Design review of a minibinder against a cyanobacterial response regulatory domain-containing protein

Target sequence: MMSKKILVVDDDEAIREVIKSCLEELAAWEVLLAASGLEGLRIANSEPLDAILLDISMPEMNGIEMLRKLQENYPAREIPVFLLTGRVLSGDRQPFLQLPQVVGVIVKPFNAIKLVEQVAHCLGWKLEFL

Starting binder, 84 residues: SKRRRRVYEKVFEILLRLYERYIANGGSEEDLDEIVDVLNQLFGNIDDETKKEFKYILKNGHKMSPAEFLKKLPDFMDKLIEQA

Predicted structure:
């Protein structure tokens, strides 16, 4: 079974590190980190990613802007995206939940240990260690 | 499980680094909130009483001997791990 390569985009360093630890230890996935949508977009255009976990509430080049820009370019527009979001999304963010690239929404606060199972289940990936 | 325990150990190291920053920055509420967010991220919906206990330990850690703090924080984490 090939290891998966996951990009985690979140502006909170500690939260990125927690997610990375869970994905690496529980699933043996390779995890790349980005602190901003701009950094995330550069990585997504240069790395063969299997999925992206994207915080859509980041300031500056926020997650929605990153998502929009991913749609503009092949092959980045084919990478499955899980949105990480505060509570209930409403208003101008609701249309982005309908994009084919968005395969799931994970509401904060979420249990990072269970995140591995959510991602694997949604994408049909087998987990060796669970 | 063994792998879950290793995750908890790595997260504990993250919490200690954040605590050191909290102290170095003079006890800012923003740094304290970040520490609480890490805990929530690992265990999910932690109740308000548990959050209050955690914040109390962190806010009063500078008033404790180093030996006392190094006991209270790990003991608290062990309780959470056993509940998970």
């Amino acid at each position: 079974m090939m290891s998966k390569k996951i990009l985690v985009v979140d502006d909170d360093e500690a939260i990125r590190e927690v997610i990375k630890s869970c994905l690496e230890e529980l699933a043996a996935w390779e995890v790349l980190l980005a602190a901003s949508g701009l950094e995330g977009l550069r990585i997504a255009n240069s790395e063969p990613l299997d999925a992206i976990l994207l915080d859509i509430s980041m300031p500056e080049m926020n997650g929605i802007e990153m998502l929009r820009k991913l749609q503009e370019n092949y092959p980045a527009r084919e990478i499955p995206v899980f949105l990480l979001t505060g509570r209930v999304l409403s208003g101008d963010r609701q249309p982005f939940l309908q994009l084919p690239q968005v395969v799931g929404v994970i509401v904060k606060p979420f249990n990072a240990i269970k995140l591995v199972e959510q991602v694997a289940h949604c994408l049909g990936w087998k987990l060796e260690f669970l | 499980s063994k792998r879950r325990r290793r995750v908890y150990e790595k997260v504990f190291e993250i919490l200690l680094r954040l605590y050191e920053r909290y102290i170095a920055n003079g006890g800012s509420e923003e740094d304290l909130d970040e520490i609480v967010d890490v805990l929530n991220q690992l265990f999910g919906n932690i109740d308000d009483e548990t959050k209050k206990e955690f914040k109390y330990i962190l806010k009063n850690g500078h008033k404790m001997s180093p030996a006392e703090f190094l006991k209270k924080l790990p003991d608290f984490m062990d309780k959470l791990i056993e509940q998970a």

The site on this Cyanophyceae protein has a nonpolar middle, where target A14, I15, V18, C22 and L26 lie alongside the stretch from P109 to I113. Around it are the target's acidic D12, E17 and E25, and F129 near the end of the chain. The binder meets this surface with helices 1 and 2. The structures and binding effects described here are a model's predictions, plausible but not measured. Each mutant is made from and compared with the baseline, the best design up to that point.

1. L42H changes a helix 2 leucine that rests against target I113. Swap in this edit and the design ends up a much weaker binder in the prediction. The model cannot place the mutant on the target with confidence, so there are no new contacts to read. A polar ring is probably a poor substitute for leucine against this nonpolar surface.

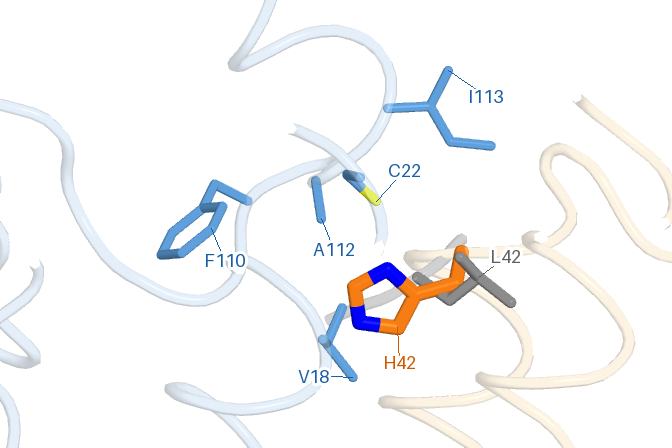
L42H is shown with the old side chain in gray, the new one in orange, and target V18, C22, F110, A112 and I113 in blue. These views use one predicted model apiece and draw its polar contacts as dashes; the text goes by what most predictions agree on, which may be fewer bonds.

2. L18A shortens a helix 1 side chain that touches target A14. From what the model says, the edit likely diminishes binding. The new alanine has no consistent partner. Target A14 is itself only a methyl group, so the binder presumably has to supply the reach to cover it.

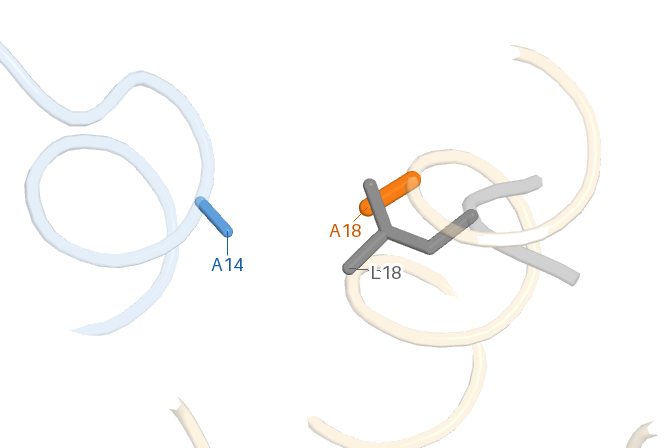
L18A is shown beside target A14.

3. R3Y replaces a helix 1 arginine that hydrogen-bonds to the backbone of target E25 and lies against target F129. The computed result is weaker binding to the target. Tyrosine keeps the F129 contact but not the hydrogen bond. Elsewhere, binder K10 loses target S21 and its salt bridge to E25, and binder V11 leaves target V18. Gains such as a salt bridge from binder R21 to target E13 apparently do not compensate.

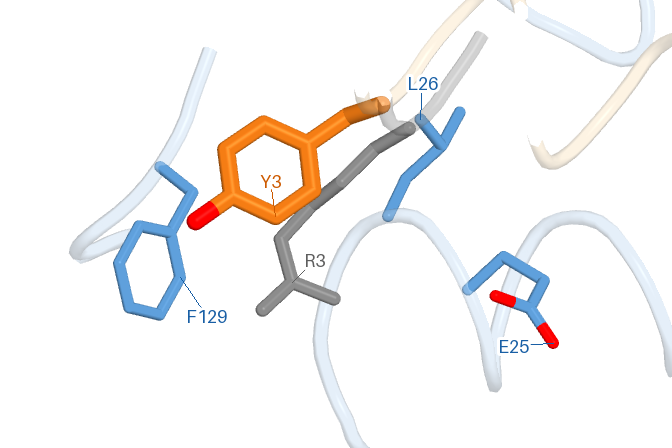
R3Y is shown with target E25, L26 and F129.

4. R6E+D37F+L42D alters an arginine salt-bridged to target E25, an aspartate close to target D12, and the leucine on target I113. Following these edits, the target is expected to be bound far worse than by the baseline. No reliable placement emerges. Binder E6 would face a like charge and D42 would bring a carboxylate to a nonpolar patch. Either could be costly, but the edits cannot be judged separately.

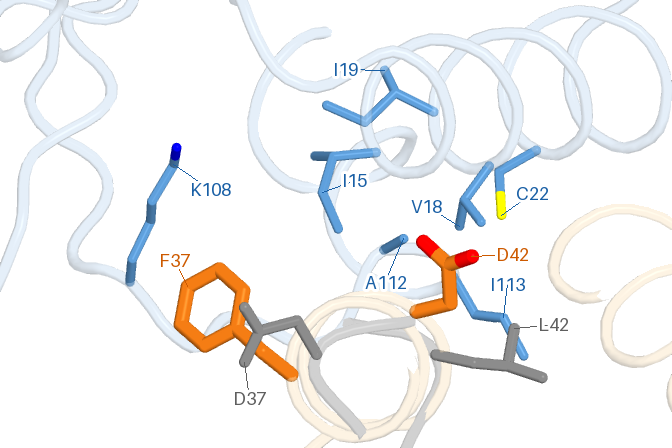
L42D and D37F are laid onto the earlier design's pose, with target residues including I15, V18, K108 and I113.

5. R21K exchanges one basic residue for another at a helix 1 position that only grazes target E13. In this mutant, predicted recognition of the target is about equal to that of the baseline, and the edit is not kept. Lysine makes no lasting contact, which suggests that the arginine contributes little here.

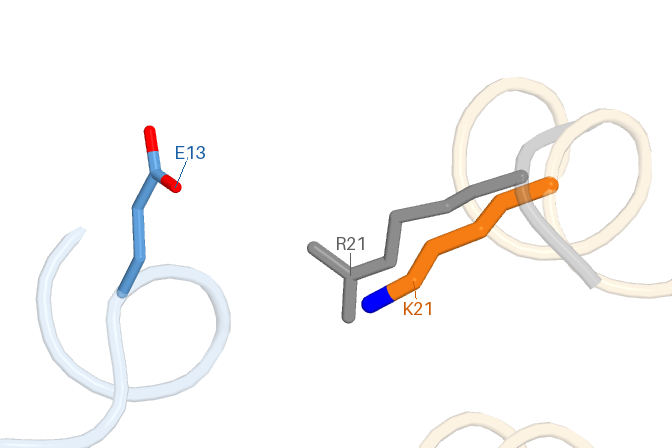
R21K is shown near target E13.

6. R3I removes the arginine that reaches the backbone of target E25 and the ring of F129. The model's call is far worse. Isoleucine settles against target L26, F129 and L130, but the hydrogen bond is gone and binder V7 loses target E25. As with tyrosine, nonpolar contact seems unable to replace what the long, polar arginine provides.

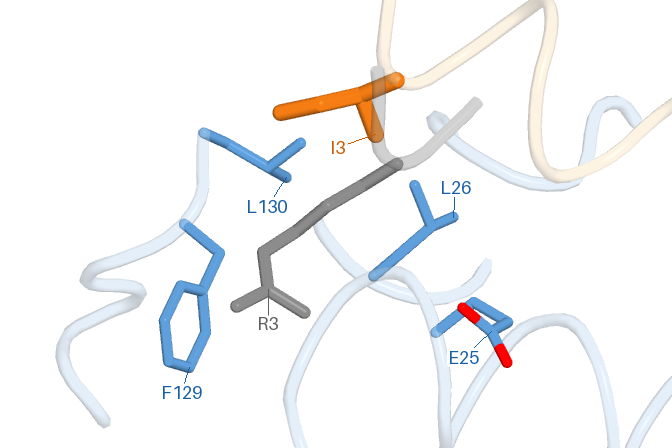
R3I is shown with target E25, L26, F129 and L130.

7. E34F replaces a helix 2 glutamate that sits near the like charge of target D12. With phenylalanine swapped in, the design is predicted to end up a weaker binder. The ring now lies against D12. Any relief from repulsion may be outweighed by covering a carboxylate that prefers water.

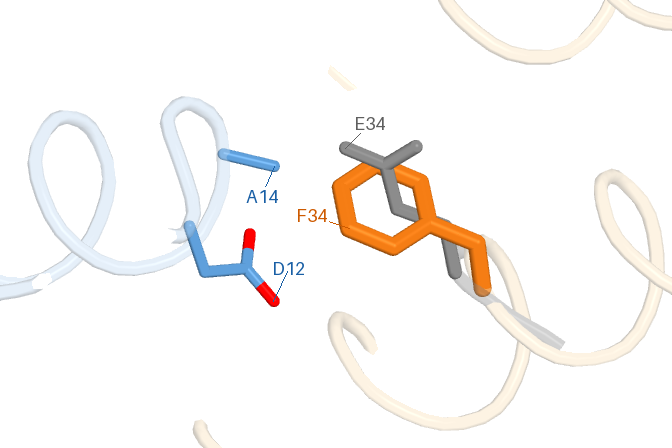
E34F is shown with target D12 and A14.

8. K10N changes a helix 1 lysine that touches target S21 and forms a salt bridge with target E25. According to the model, it likely has little effect on binding, and the baseline keeps K10. Asparagine gives up the salt bridge but stays against S21 and hydrogen-bonds to it, which looks like a roughly even trade.

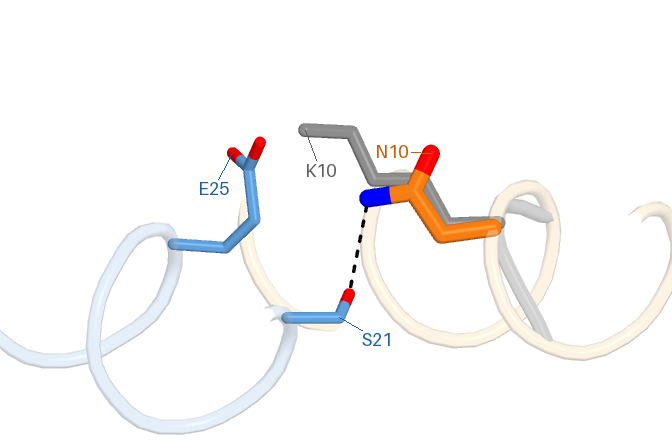
K10N is shown with target S21 and E25.

9. R4L+N40Q+F43L edits a helix 1 arginine lying on target I113, a helix 2 asparagine on target P109, and a helix 2 phenylalanine that brushes target N111. Tighter binding is computed, and this mutant becomes the baseline. Binder L4 and Q40 keep their predecessors' partners, while the backbone of L43 hydrogen-bonds to target N111. Leucine may suit I113 better than a charged side chain does, and the new bond may help, but no single edit can take the credit.

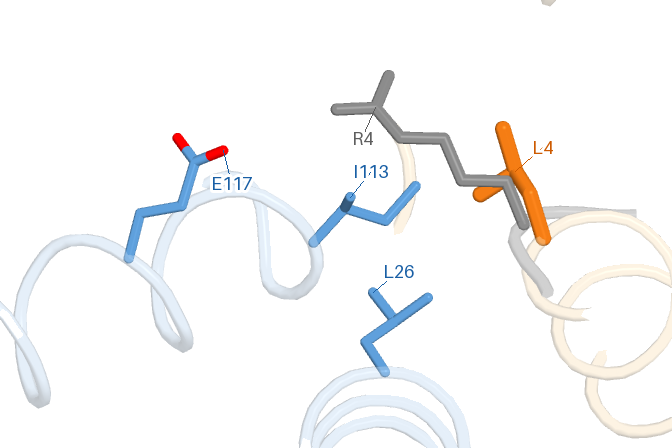
R4L is shown with target L26, I113 and E117.

10. L4V+Y8R+Q40N changes the helix 1 leucine and tyrosine that cover target I113, and reverts the glutamine on target P109. After these edits, the model expects the target to be bound far worse than by the baseline. Binder V4 only skims target L26, R8 finds no stable partner, and N40 stays on P109. Binder V11 and Q41 also leave target V18, and L43 loses its hydrogen bond. Uncovering I113 is a plausible cause, though it is not isolated.

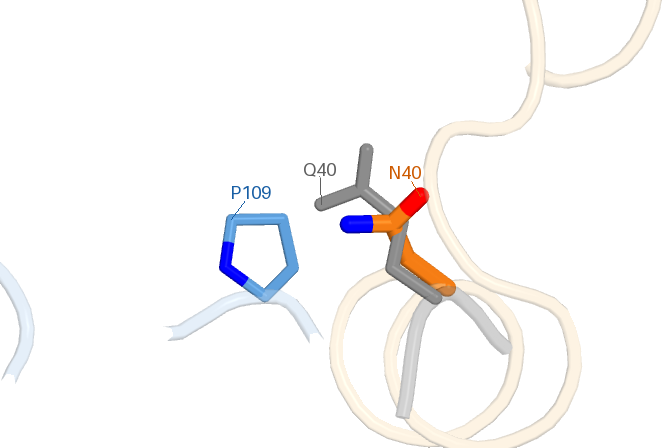
Q40N is shown beside target P109.

11. L42Y enlarges the leucine that, in this baseline, touches target V18 and I113. In this mutant, modelled recognition of the target is much poorer. Tyrosine retains only I113, while binder V11 and Q41 lose target V18 and binder I14 loses target A14. The ring probably holds the surfaces apart. Together with the histidine result, this points to a position suited to an aliphatic side chain of moderate size.

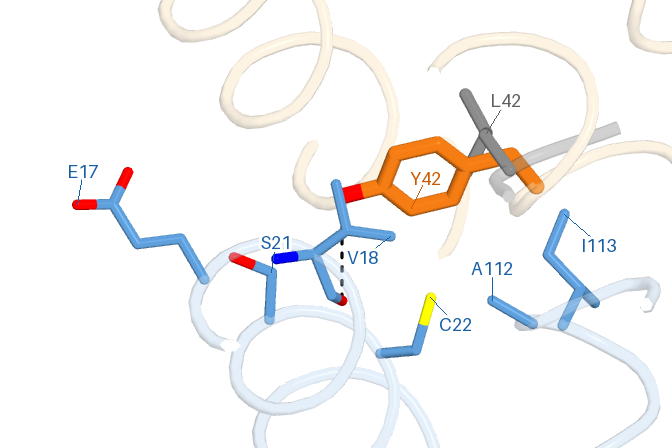
L42Y is shown with target residues including V18, S21, C22 and I113.

12. R3I+L18F+D37N alters the arginine on target F129, the leucine on target A14, and an aspartate now in glancing contact with target I15. The predicted verdict is far worse. Binder I3 meets target F129 and L130, F18 meets target E13 and A14, and N37 has no regular contact. R3I is already very unfavorable alone and could account for the result. This baseline shows no hydrogen bond from R3, however, so that bond may not be the whole reason arginine is preferred.

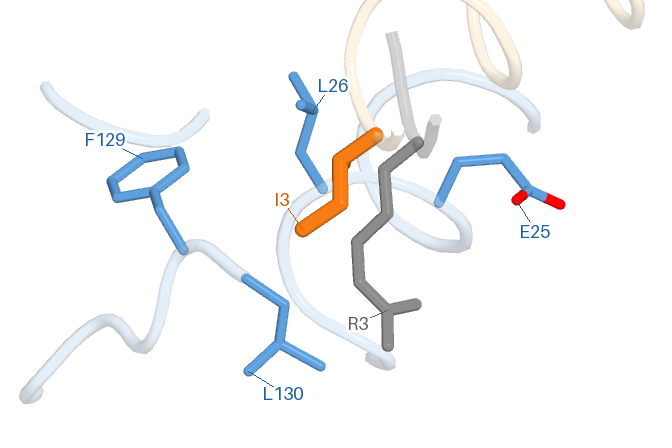
R3I is shown among target E25, L26, F129 and L130.

13. Q41T shortens a helix 2 glutamine that sits against target I15, V18 and F110 and hydrogen-bonds to the F110 backbone, while its own backbone bonds to that of target A112. Swap in threonine and the design ends up a stronger predicted binder, and the new baseline. T41 keeps the packing and the A112 bond, giving up the bond to F110. A compact side chain with a methyl group may fit this nonpolar spot better, and it has less flexibility to lose on binding.

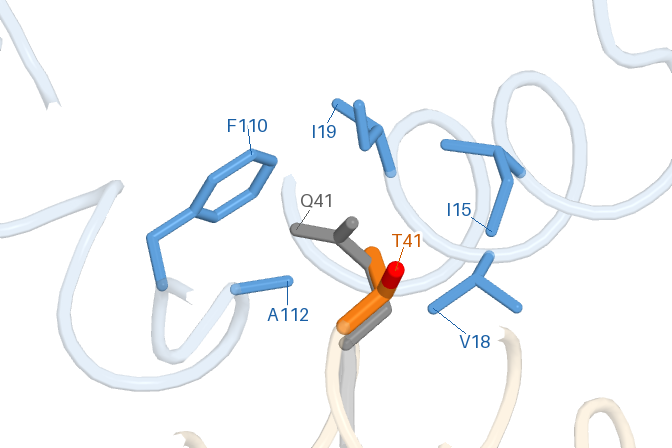
Q41T is shown with target I15, V18, I19, F110 and A112.

14. Q40L replaces the glutamine resting on target P109. From what the model says, it likely diminishes binding greatly. Leucine makes no sustained contact, and the interface rearranges: binder T41 loses target I15 and binder I14 loses target V18, while binder L39 and L42 pick up target A14 and F110, respectively. A polar amide at this position may help keep helix 2 properly seated.

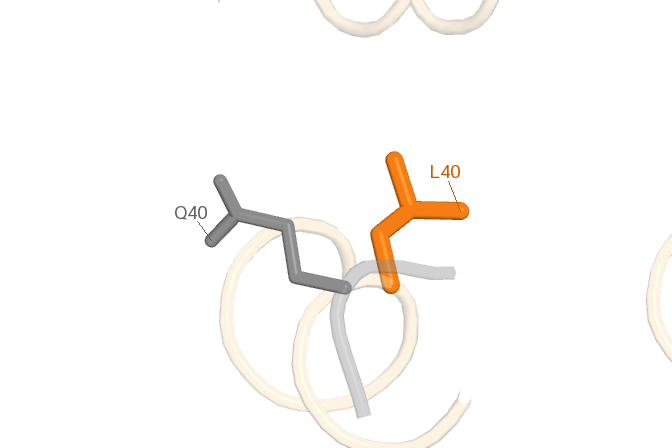
Q40L is shown with the old binder laid onto the new pose and no target residue close enough to draw.

15. K10Y+Q40W+T41Y puts aromatic rings in place of the lysine at target S21 and E25, the glutamine at target P109, and the threonine at target I15, V18 and F110. The computation gives much weaker binding. Binder Y10 and W40 keep their neighbors, without the lysine's salt bridge, and Y41 trades target V18 for K108. Binder L43 loses its bond to target N111, and binder N45 leaves P109. The combined bulk probably disturbs the fit along this target loop.

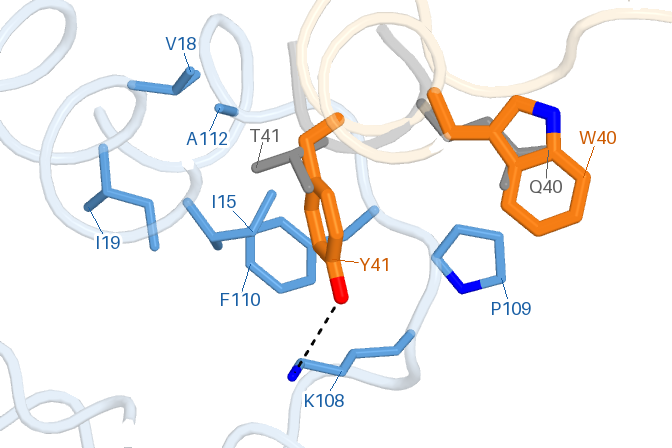
T41Y and Q40W are shown with target residues including I15, V18, K108, P109 and F110.

16. K10L+Q40I+G44A changes the same lysine and glutamine, along with a loop glycine that lightly touches target P109, F110 and N111. Following these edits, the target is predicted to be bound far worse than by the baseline. Binder L10 stays on target S21 and E25 but cannot pair charges, and neither I40 nor A44 holds a contact. Binder R6 loses its salt bridge, and T41 slips off target I15 and V18. The resemblance to Q40L makes position 40 a suspect, though the other edits may contribute.

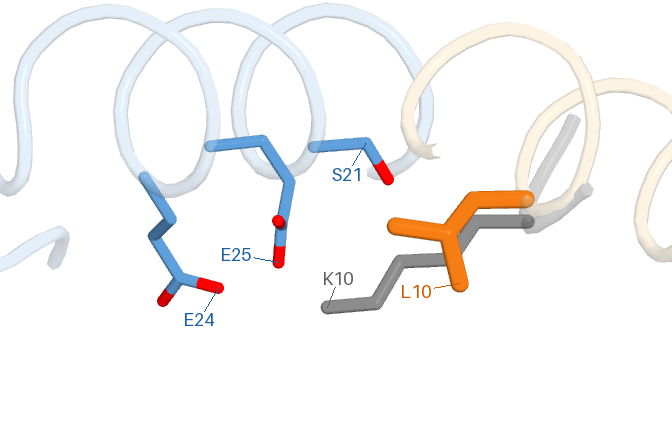
K10L is shown with target S21, E24 and E25.

17. K59R changes a helix 3 lysine that has no persistent contact with the target. In this mutant, predicted recognition is improved over the baseline, and the edit is kept. Arginine has no persistent contact either, so the contacts do not explain the gain.

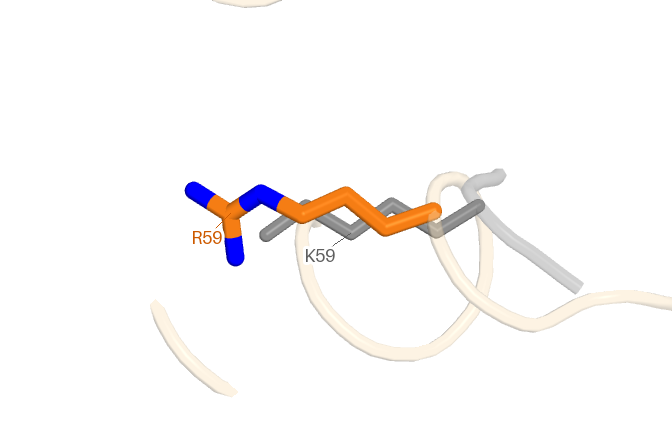
K59R is shown with no target residue near enough to be drawn.

The best design is mutant 17, which carries R4L+N40Q+Q41T+F43L+K59R. It has a confidently modelled interface and is predicted to bind far better than the starting binder.

Final binder sequence: SKRLRRVYEKVFEILLRLYERYIANGGSEEDLDEIVDVLQTLLGNIDDETKKEFKYILRNGHKMSPAEFLKKLPDFMDKLIEQA

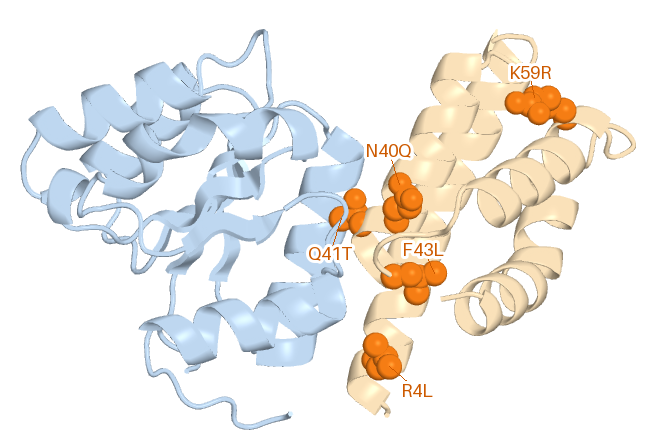
The whole final complex is shown with the target in pale blue, the binder in pale orange, and the side chains that differ from the start as orange spheres.

The predictions favor a binder that covers the target's nonpolar middle with modestly sized side chains. On helix 2, that means threonine at 41 against target I15, V18 and F110, leucine at 42 against target V18 and I113, and a backbone close enough to hydrogen-bond to target N111 and A112. Position 40 does best with an amide beside target P109. On helix 1, L18 needs enough length to reach target A14. Binder V7, V11 and I14 add nonpolar contact but are untested, and L4 on target I113 is supported only in combination.

At the acidic rim, the predictions favor arginine at binder position 3. R6 and K10 pair with target E25, although a hydrogen-bonding asparagine serves about as well at 10. They argue against tyrosine or isoleucine at 3, alanine at 18, phenylalanine at 34, leucine at 40, and polar or aromatic replacements at 42. With less certainty, since those edits come in groups, they also discourage acidic residues facing target E25 or I113, and large rings at binder positions 40 and 41.